The target is a bacterial DUF2203 family protein.

Target sequence: MPRRHFTPKQANRTLPLVRRIAADILAAGDELRSLGETPPAESVQALRQRIRDLMDELESIGCSWRDWDFETGLVDFPARIDGRPVLLCWRSDEETITWYHTPEGGYAARRPIPADLL

Starting nanobody, numbered sequentially along the chain: QVQLVESGGGLVQAGGSLRLSCAVSGRTGSIKRTGWFRQAPGKEREFVATIFDILDVTLYADSVKGRFTISRDTAKNMVFLQMNSLKIEDTALYYCAVRIKSDGSSYYDEDDYGYWGQGTQVTVSS

Co-folded model of the target and the binder:
């Protein structure tokens, strides 16, 4: 099967589902950090597994979790703009997906998606 | 409020192995990631590897991928850098560093790490 690529409109249509998954990931990360200094190993493993399962749900949709600090949540959507492979970039505190970057440039180099593509 | 002490440096022949340790003390529960950086004489400090607290995700500089492994022992508050297949160009002062705040910053930029150790020297001879 070919790898999924999104248009900006397609990515924005998936965002209600992606937003819920991202919120659950962040909540599980917060719960993991709240367990204190010497948490039970089973509790740590269960929460880590929950986060992995949620990240797998994002992958099954075709997008990827990119916030390894587990703070605000970053999700990348594979796309093409002007024929070039890019990543549409969404931070979970943003209402819609309006940014993209090259795979090499990352979040710090993100640029606005051209308005005619939204 | 976090203190870092590196150890395990030394002299080693090219092709050999060395394991660095970083002992972390103080308010360790707020640490988001721990990284290793290195500085060769006359060069800028460069990123080597990092490990994150939630899932133990690891990232490596391209120059060390496949040869170096970062790991941690949470019970002992230790982070390790296993260095295999060492090359003369790996000669450097190696620092561990931690990030405790969450500002949406780059994972490999030394400016995003707030606490640093004093370093341990690794010298690789021919």
């Amino acid at each position: 099967m070919p790898r999924r690529h999104f248009t900006p409109k397609q990515a924005n249509r998936t965002l209600p589902l992606v937003r819920r998954i991202a919120a659950d990931i962040l909540a599980a990360g917060d719960e993991l950090r709240s367990l204190g200094e010497t948490p039970p190993a089973e509790s740590v493993q269960a929460l880590r597994q929950r986060i992995r399962d949620l990240m797998d749900e994002l992958e099954s949709i075709g997008c990827s979790w990119r916030d390894w600090d587990f703070e605000t949540g970053l999700v990348d959507f594979p796309a093409r703009i002007d024929g070039r492979p890019v990543l549409l970039c969404w931070r979970s505190d943003e209402e819609t997906i309006t940014w993209y970057h090259t795979p090499e440039g990352g979040y710090a180099a993100r640029r606005p998606i051209p308005a005619d593509l939204l | 409020q976090v203190q870092l002490v590196e150890s395990g440096g030394g002299l080693v022949q090219a092709g050999g192995s060395l394991r660095l340790s970083c002992a972390v003390s103080g308010r360790t529960g707020s640490i988001k990631r721990t990284g290793w950086f290195r500085q060769a004489p006359g060069k800028e400090r460069e990123f080597v590897a990092t490990i994150f607290d939630i899932l133990d995700v690891t990232l490596y500089a391209d120059s060390v991928k496949g040869r170096f492994t970062i790991s941690r022992d949470t019970a002992k508050n230790m982070v390790f850098l296993q260095m295999n297949s060492l090359k003369i160009e790996d000669t450097a002062l190696y620092y561990c560093a931690v990030r405790i705040k969450s500002d949406g910053s780059s994972y490999y930029d030394e400016d995003d790490y707030g606490y640093w150790g004093q370093g341990t020297q690794v010298t690789v001879s021919s």

All structures are computer models, and every effect on binding is predicted from the modelled interfaces rather than measured.

Trial 1 makes the swap D53E in CDR2 of the starting nanobody, which serves as the template, the best design so far. D53 forms a salt bridge with target R33. The swap is predicted to weaken binding, and the template stays. E53 makes a backbone hydrogen bond with target R48 in place of the bridge, and binder K32 stops packing on target R33. The charge is the same, so the extra methylene probably alters how the loop sits.

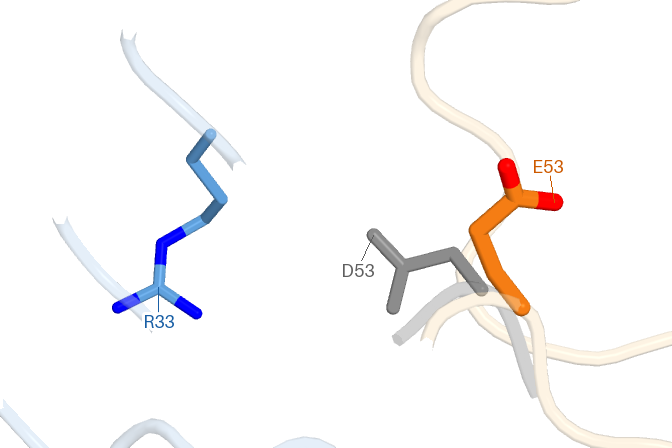
D53E beside target R33, with the old side chain in gray, the new one in orange and target residues in blue. Throughout, dashed lines are the polar contacts of just the one model drawn; the text counts only contacts that most of the models share.

Trial 2 tests I54L in CDR2. I54 lies against target G29, L32, R33 and F70 and makes a backbone hydrogen bond with target R48. Binding is predicted to weaken greatly, so the template is kept. The variant has no reliable pose from which to read a cause. Leucine differs from isoleucine only in its branching, which suggests that this template is sensitive to small changes of shape here.

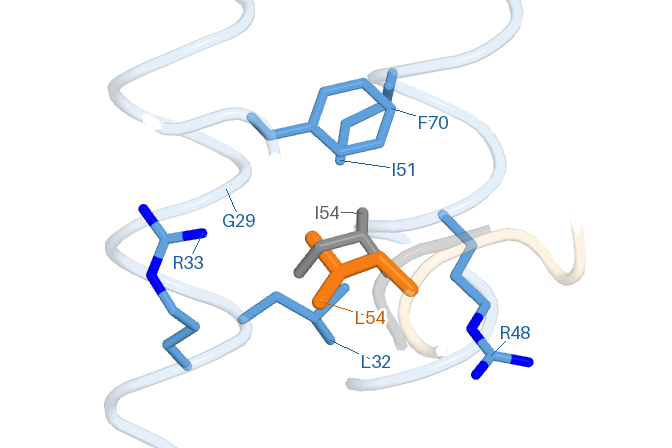
I54L with target G29, L32, R33, R48, I51 and F70.

Trial 3 combines I54Y, at the same largely hydrophobic contact, with G104V and Y107L in CDR3, where neither original residue touches the target consistently. Together they are predicted to weaken binding severely, and none is kept. The complex cannot be modelled with confidence. Tyrosine may be too bulky for position 54, but the CDR3 swaps could also contribute.

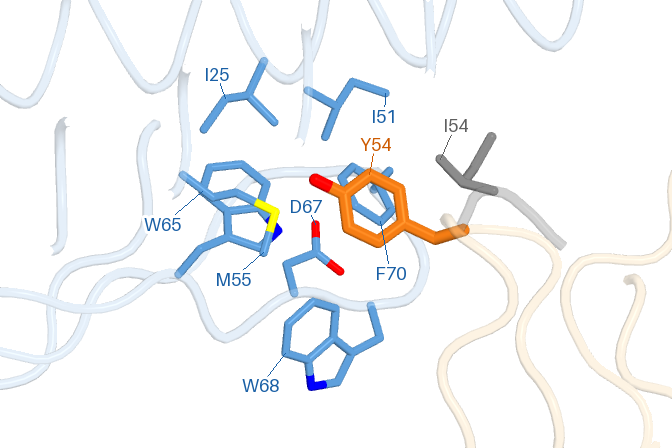
I54Y, laid onto the template's pose, with target residues including I51, M55, W68 and F70.

Trial 4 introduces D56W in CDR2, replacing an aspartate that forms a salt bridge with target R48. The prediction is weaker binding, and the aspartate stays. No dependable pose emerges. Tryptophan cannot supply the negative charge that complements the arginine, which is a plausible cause of the loss.

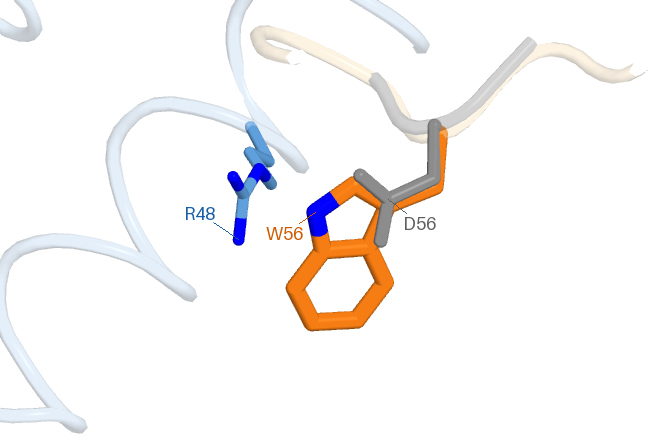
D56W beside target R48.

In trial 5 the swap is L55E, at a CDR2 leucine that rests on target R48, I51, M55 and F70. It is predicted to weaken binding sharply and is discarded. The variant's placement is uncertain. Although an arginine is nearby, this patch is mostly nonpolar, and burying a carboxylate there would probably cost more than any charge attraction returns.

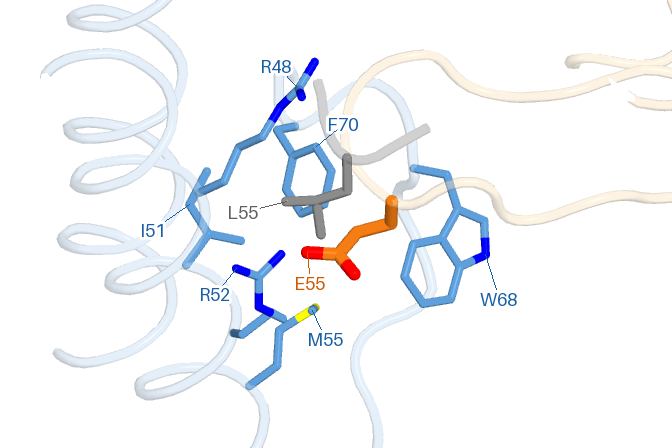
L55E with target R48, I51, R52, M55, W68 and F70.

Trial 6 brings together I54L, D56E and S105F. I54 sits against target G29, L32, R33 and F70, D56 pairs with target R48, and S105 in CDR3 has no stable contact. The combination is predicted to strengthen binding and becomes the template.

F105 now packs against target D67, T72, L74, R91 and Y107. E56 keeps the salt bridge and also lies along target R48, while L54 retains target L32, F70 and the backbone hydrogen bond. Binder K32 loses its packing on target R33, and binder D53 loses its bridge to that residue. The new aromatic contact may provide a second anchor, though neither S105F nor D56E is tested alone. Since I54L by itself was unfavorable, its effect appears to depend on the accompanying swaps.

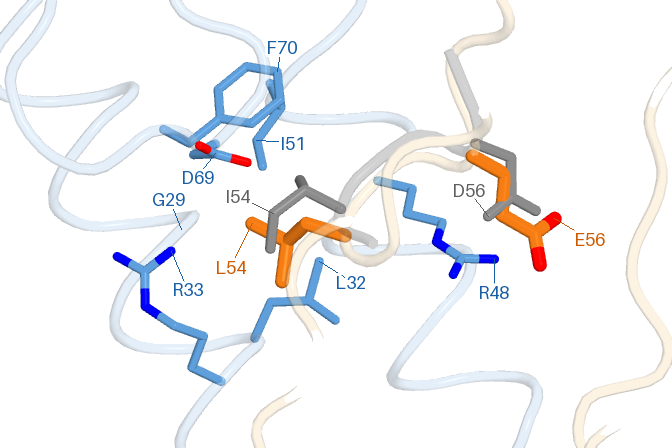
I54L and D56E with target residues including L32, R33, R48 and F70.

Trial 7 tries L54V, shortening the leucine that touches target L32 and F70. Predicted binding weakens, and leucine remains. V54 preserves the backbone hydrogen bond with target R48 and the contact with F70, but no longer reaches L32. The smaller side chain probably leaves this hydrophobic site underfilled.

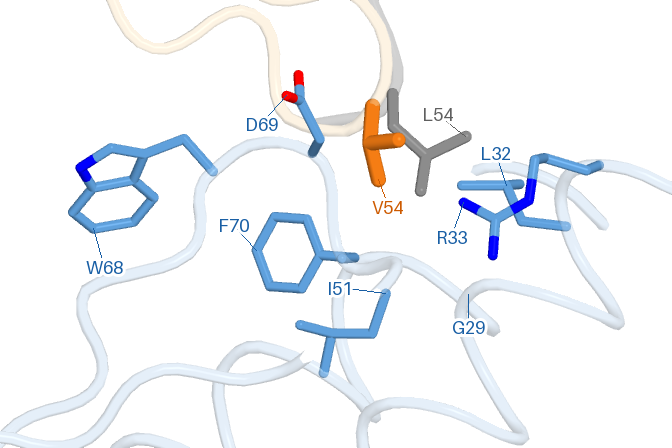
L54V with target residues including G29, L32, R33 and F70.

Trial 8 makes three swaps: K32R in CDR1, V57T in CDR2 and S102K in CDR3. In the current template, K32 forms a salt bridge with target E71, V57 rests on target W68, and S102 packs on target D69 and E71, hydrogen bonding to the latter. Binding is predicted to stay about the same, and the template is retained.

R32 keeps the bridge and packs on target R33, D69 and E71, bringing its charge close to that of target R33. T57 still meets W68, whereas K102 only grazes E71. Elsewhere, binder L54 gains contact with target R33, binder R99 pairs with target D69, and binder Y107 hydrogen bonds to the backbone of target R66. Gains and losses may cancel.

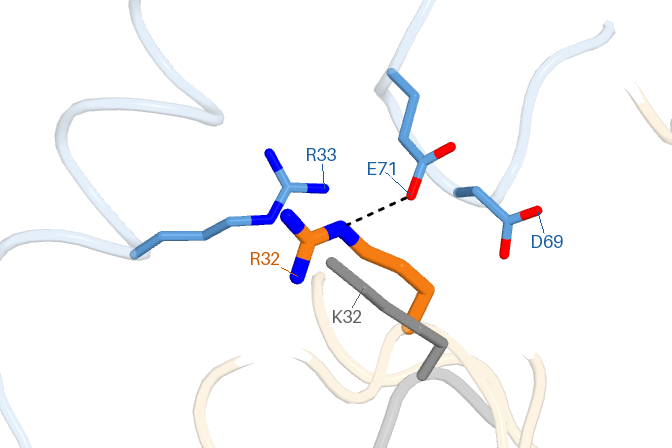
K32R with target R33, D69 and E71.

Trial 9 tests L59W, at a CDR2 residue that only brushes target W68. The swap is predicted to weaken binding and is not adopted. W59 does pack on W68, so the contacts do not explain the result. A large ring may be awkward to accommodate here even though it adds contact.

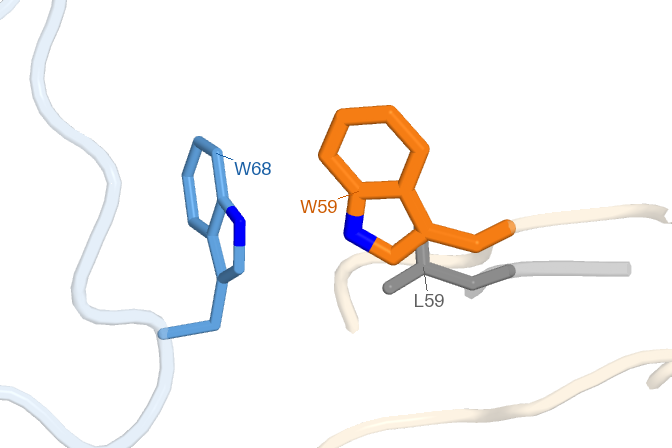
L59W beside target W68.

Trial 10 introduces S106D in CDR3, where the serine makes no lasting contact with the target. This is predicted to strengthen binding, and the variant becomes the template. D106 packs on target G106 and Y107 and hydrogen bonds to the backbone of target Y107 and A108. A carboxylate is well suited to accepting bonds from exposed backbone amides, and it probably secures CDR3 against this loop. Binder L54 also gains target R33 and binder L59 settles onto target W68, while binder F52 loses target D69.

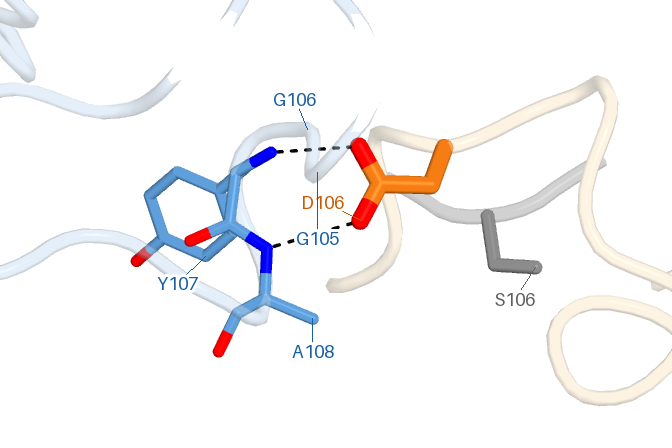
S106D with target G105, G106, Y107 and A108.

Trial 11 combines K32R, L55F and F105Y. K32 pairs with target E71, L55 lies on target R48, I51 and F70, and F105 packs on target D67, T72, L74 and Y107. A large weakening of binding is predicted, and the template stands.

R32 keeps the salt bridge and touches target D69. F55 adds target M55 and W68, Y105 trades target T72 for R91, and binder L59 loses W68. Crowding at position 55 or the added hydroxyl at 105 could be responsible, but the trial does not separate the swaps.

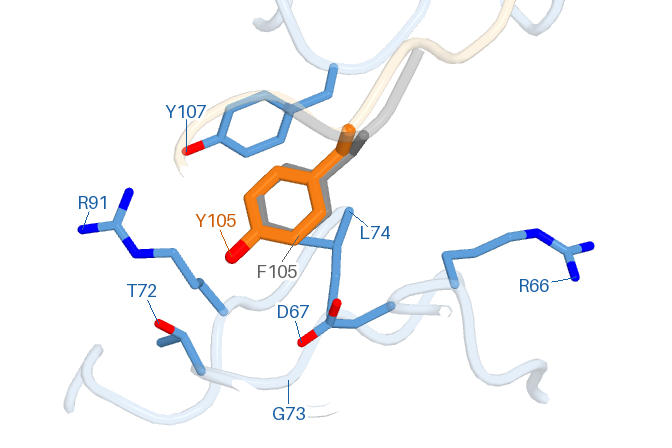
F105Y with target residues including D67, T72, L74, R91 and Y107.

Trial 12 makes F52I in CDR2 along with Y107M and Y108H in CDR3. F52 packs on target W68, binder Y107 brushes the same residue, and binder Y108 lightly touches target P103, G105, G106 and Y107. The set is predicted to weaken binding greatly and is dropped.

I52 and M107 both contact W68, while H108 has no consistent partner. Binder R99 takes over from binder R33 in the salt bridge with target D69, binder L54 loses target R33, and binder V57 loses W68. Replacing these aromatic side chains may reshape the binding surface, though no single swap can be blamed.

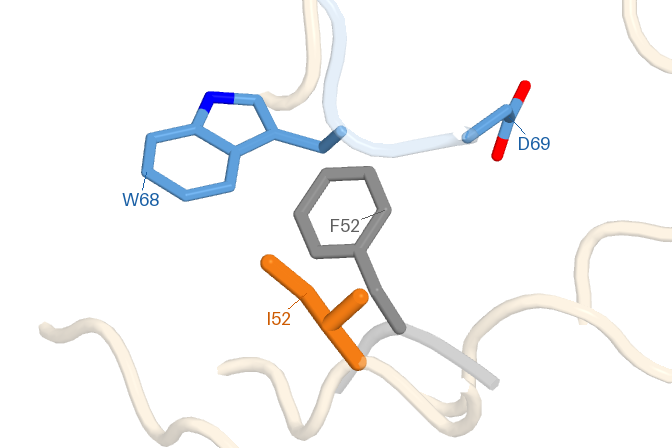
F52I with target W68 and D69.

In trial 13, K32M replaces the CDR1 lysine that forms a salt bridge with target E71. Predicted binding becomes much weaker, so lysine is kept. M32 packs on target D69 and E71 but cannot pair with their charges. Binder S102 loses its hydrogen bond to E71, F105 loses target T72 and L59 loses target W68, although binder F52 and L54 gain target D69 and G29, respectively. Methionine is close to lysine in size, which points to the missing positive charge as the likely cause.

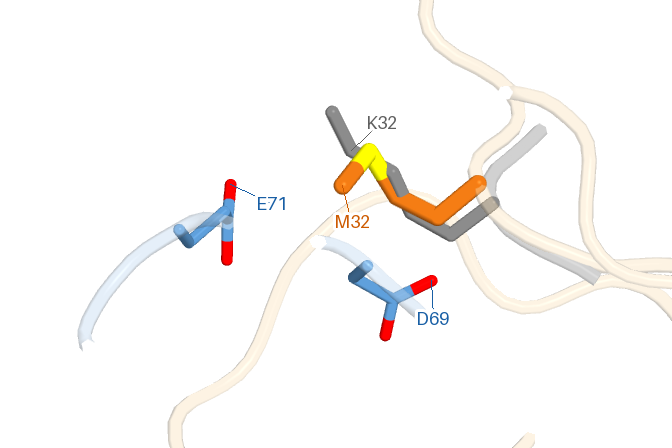
K32M with target D69 and E71.

Trial 14 tests Y108S, at the CDR3 tyrosine that skims target P103, G105, G106 and Y107. The swap is predicted to weaken binding, leaving the template in place. S108 makes no regular contact, although binder S102 gains packing on target D69 and E71. The tyrosine's light contacts may matter, or its ring may support the shape of CDR3.

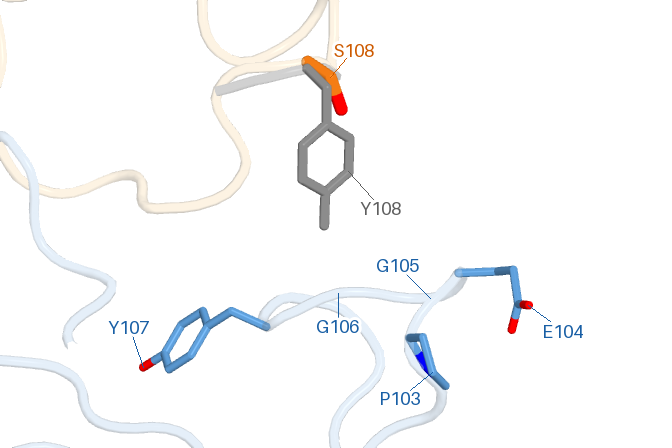
Y108S with the target stretch from P103 to Y107.

Trial 15 joins L54G and L59F in CDR2 with G104I in CDR3. L54 packs on target L32, R33 and F70, L59 rests on target W68, and G104 just touches target D69. Binding is predicted to weaken severely, and all three are set aside. No trustworthy pose is obtained. Emptying position 54 is a plausible cause, in line with L54V, but a bulkier residue at 59 or lost flexibility at 104 could also matter.

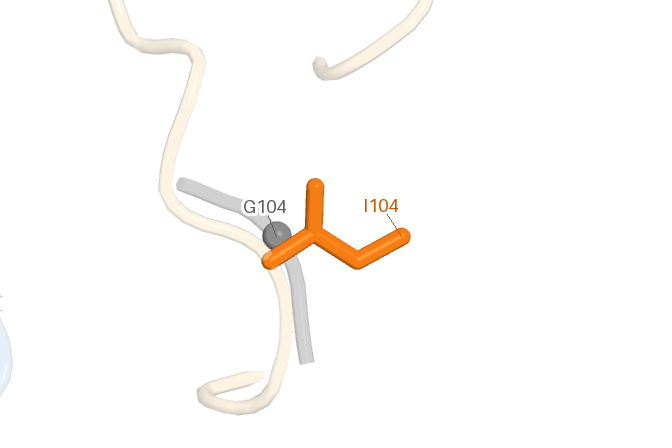
G104I, laid onto the template's pose, with no target residue close enough to be drawn.

Trial 16 makes the swap V57Q, at the CDR2 valine lying against target W68. Weaker binding is predicted, and the template is unchanged. Q57 still touches W68, while binder K32 gains target D69 and binder L54 loses target R33. These shifts give no clear explanation, but a long, flexible side chain may fit the tryptophan less well than a compact one.

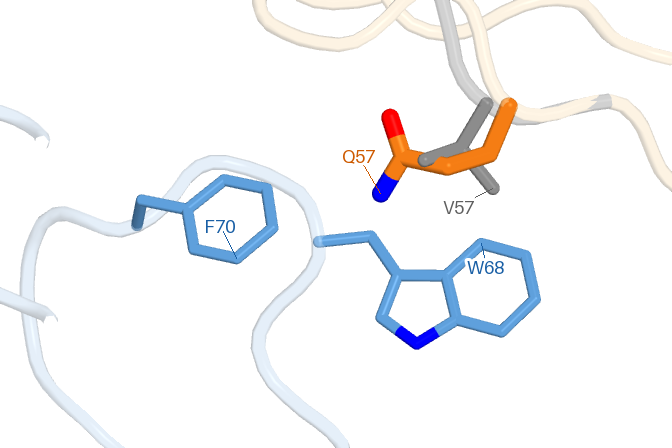
V57Q with target W68 and F70.

Trial 17 tries F52Y, adding a hydroxyl to the CDR2 ring that packs on target W68. The swap is predicted to leave binding essentially unchanged and is not carried forward. Y52 touches both W68 and target D69, and binder S102 gains packing on target D69 and E71, but binder R33 loses its salt bridge with D69. Either ring appears to suit the tryptophan, with the other changes perhaps offsetting each other.

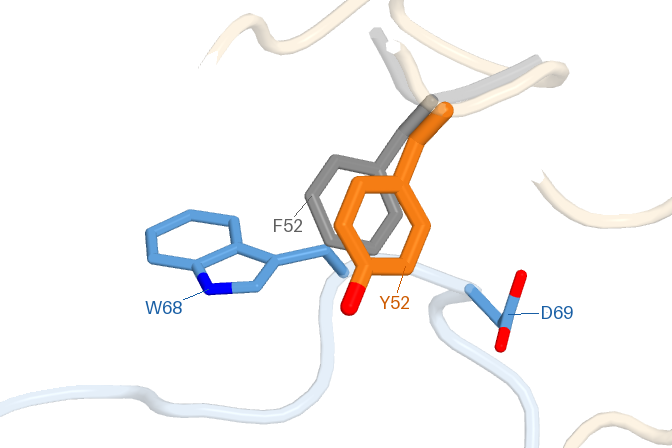
F52Y with target W68 and D69.

Trial 18 makes V57T on its own, again at the valine resting on target W68. It is predicted to strengthen binding, and the variant becomes the template. T57 keeps the W68 contact and binder L54 loses target R33, so the contacts do not account for the gain. Threonine preserves valine's short, branched shape, and its hydroxyl may be better suited to a partly exposed position.

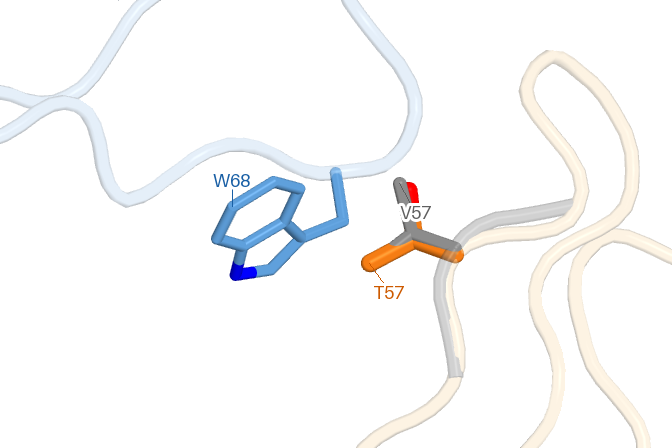
V57T beside target W68.

The trial 18 variant is the best design overall, carrying I54L, D56E, V57T, S105F and S106D. Its interface is modelled with confidence, and it is predicted to bind far more strongly than the starting nanobody.

Final sequence: QVQLVESGGGLVQAGGSLRLSCAVSGRTGSIKRTGWFRQAPGKEREFVATIFDLLETTLYADSVKGRFTISRDTAKNMVFLQMNSLKIEDTALYYCAVRIKSDGFDYYDEDDYGYWGQGTQVTVSS

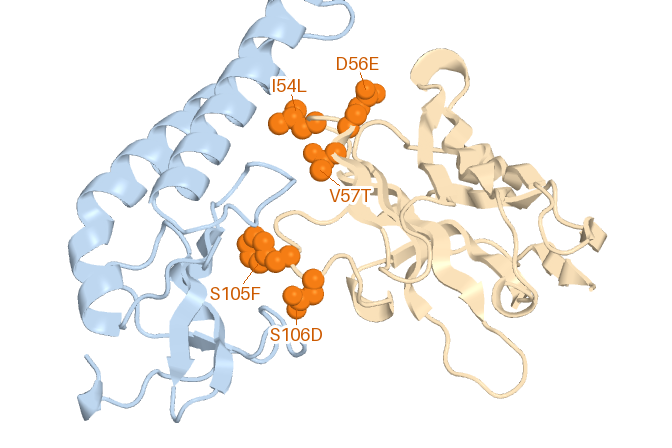
The whole final complex, with the target in pale blue, the binder in pale orange and side chains that differ from the start as orange spheres.

Against this target, the predictions favor a CDR2 that covers the hydrophobic surface formed by target L32, I51, W68 and F70. In the final setting, leucines suit binder positions 54 and 55, while phenylalanine or tyrosine at 52, threonine at 57 and leucine at 59 meet W68. Complementary charges border this surface: an acidic residue at binder 56 faces target R48, and binder K32 and R33 pair with target E71 and D69, respectively.

In CDR3, the predictions favor aspartate at 106 to bond with the backbone of target Y107 and A108, and tyrosine over serine at 108. Phenylalanine at 105 packs on target D67, T72, L74 and Y107, although its benefit is seen only in combination. They disfavor removing the charge at binder 32 or 56, placing a carboxylate at 55, shrinking 54, and introducing glutamate at 53, glutamine at 57 or tryptophan at 59.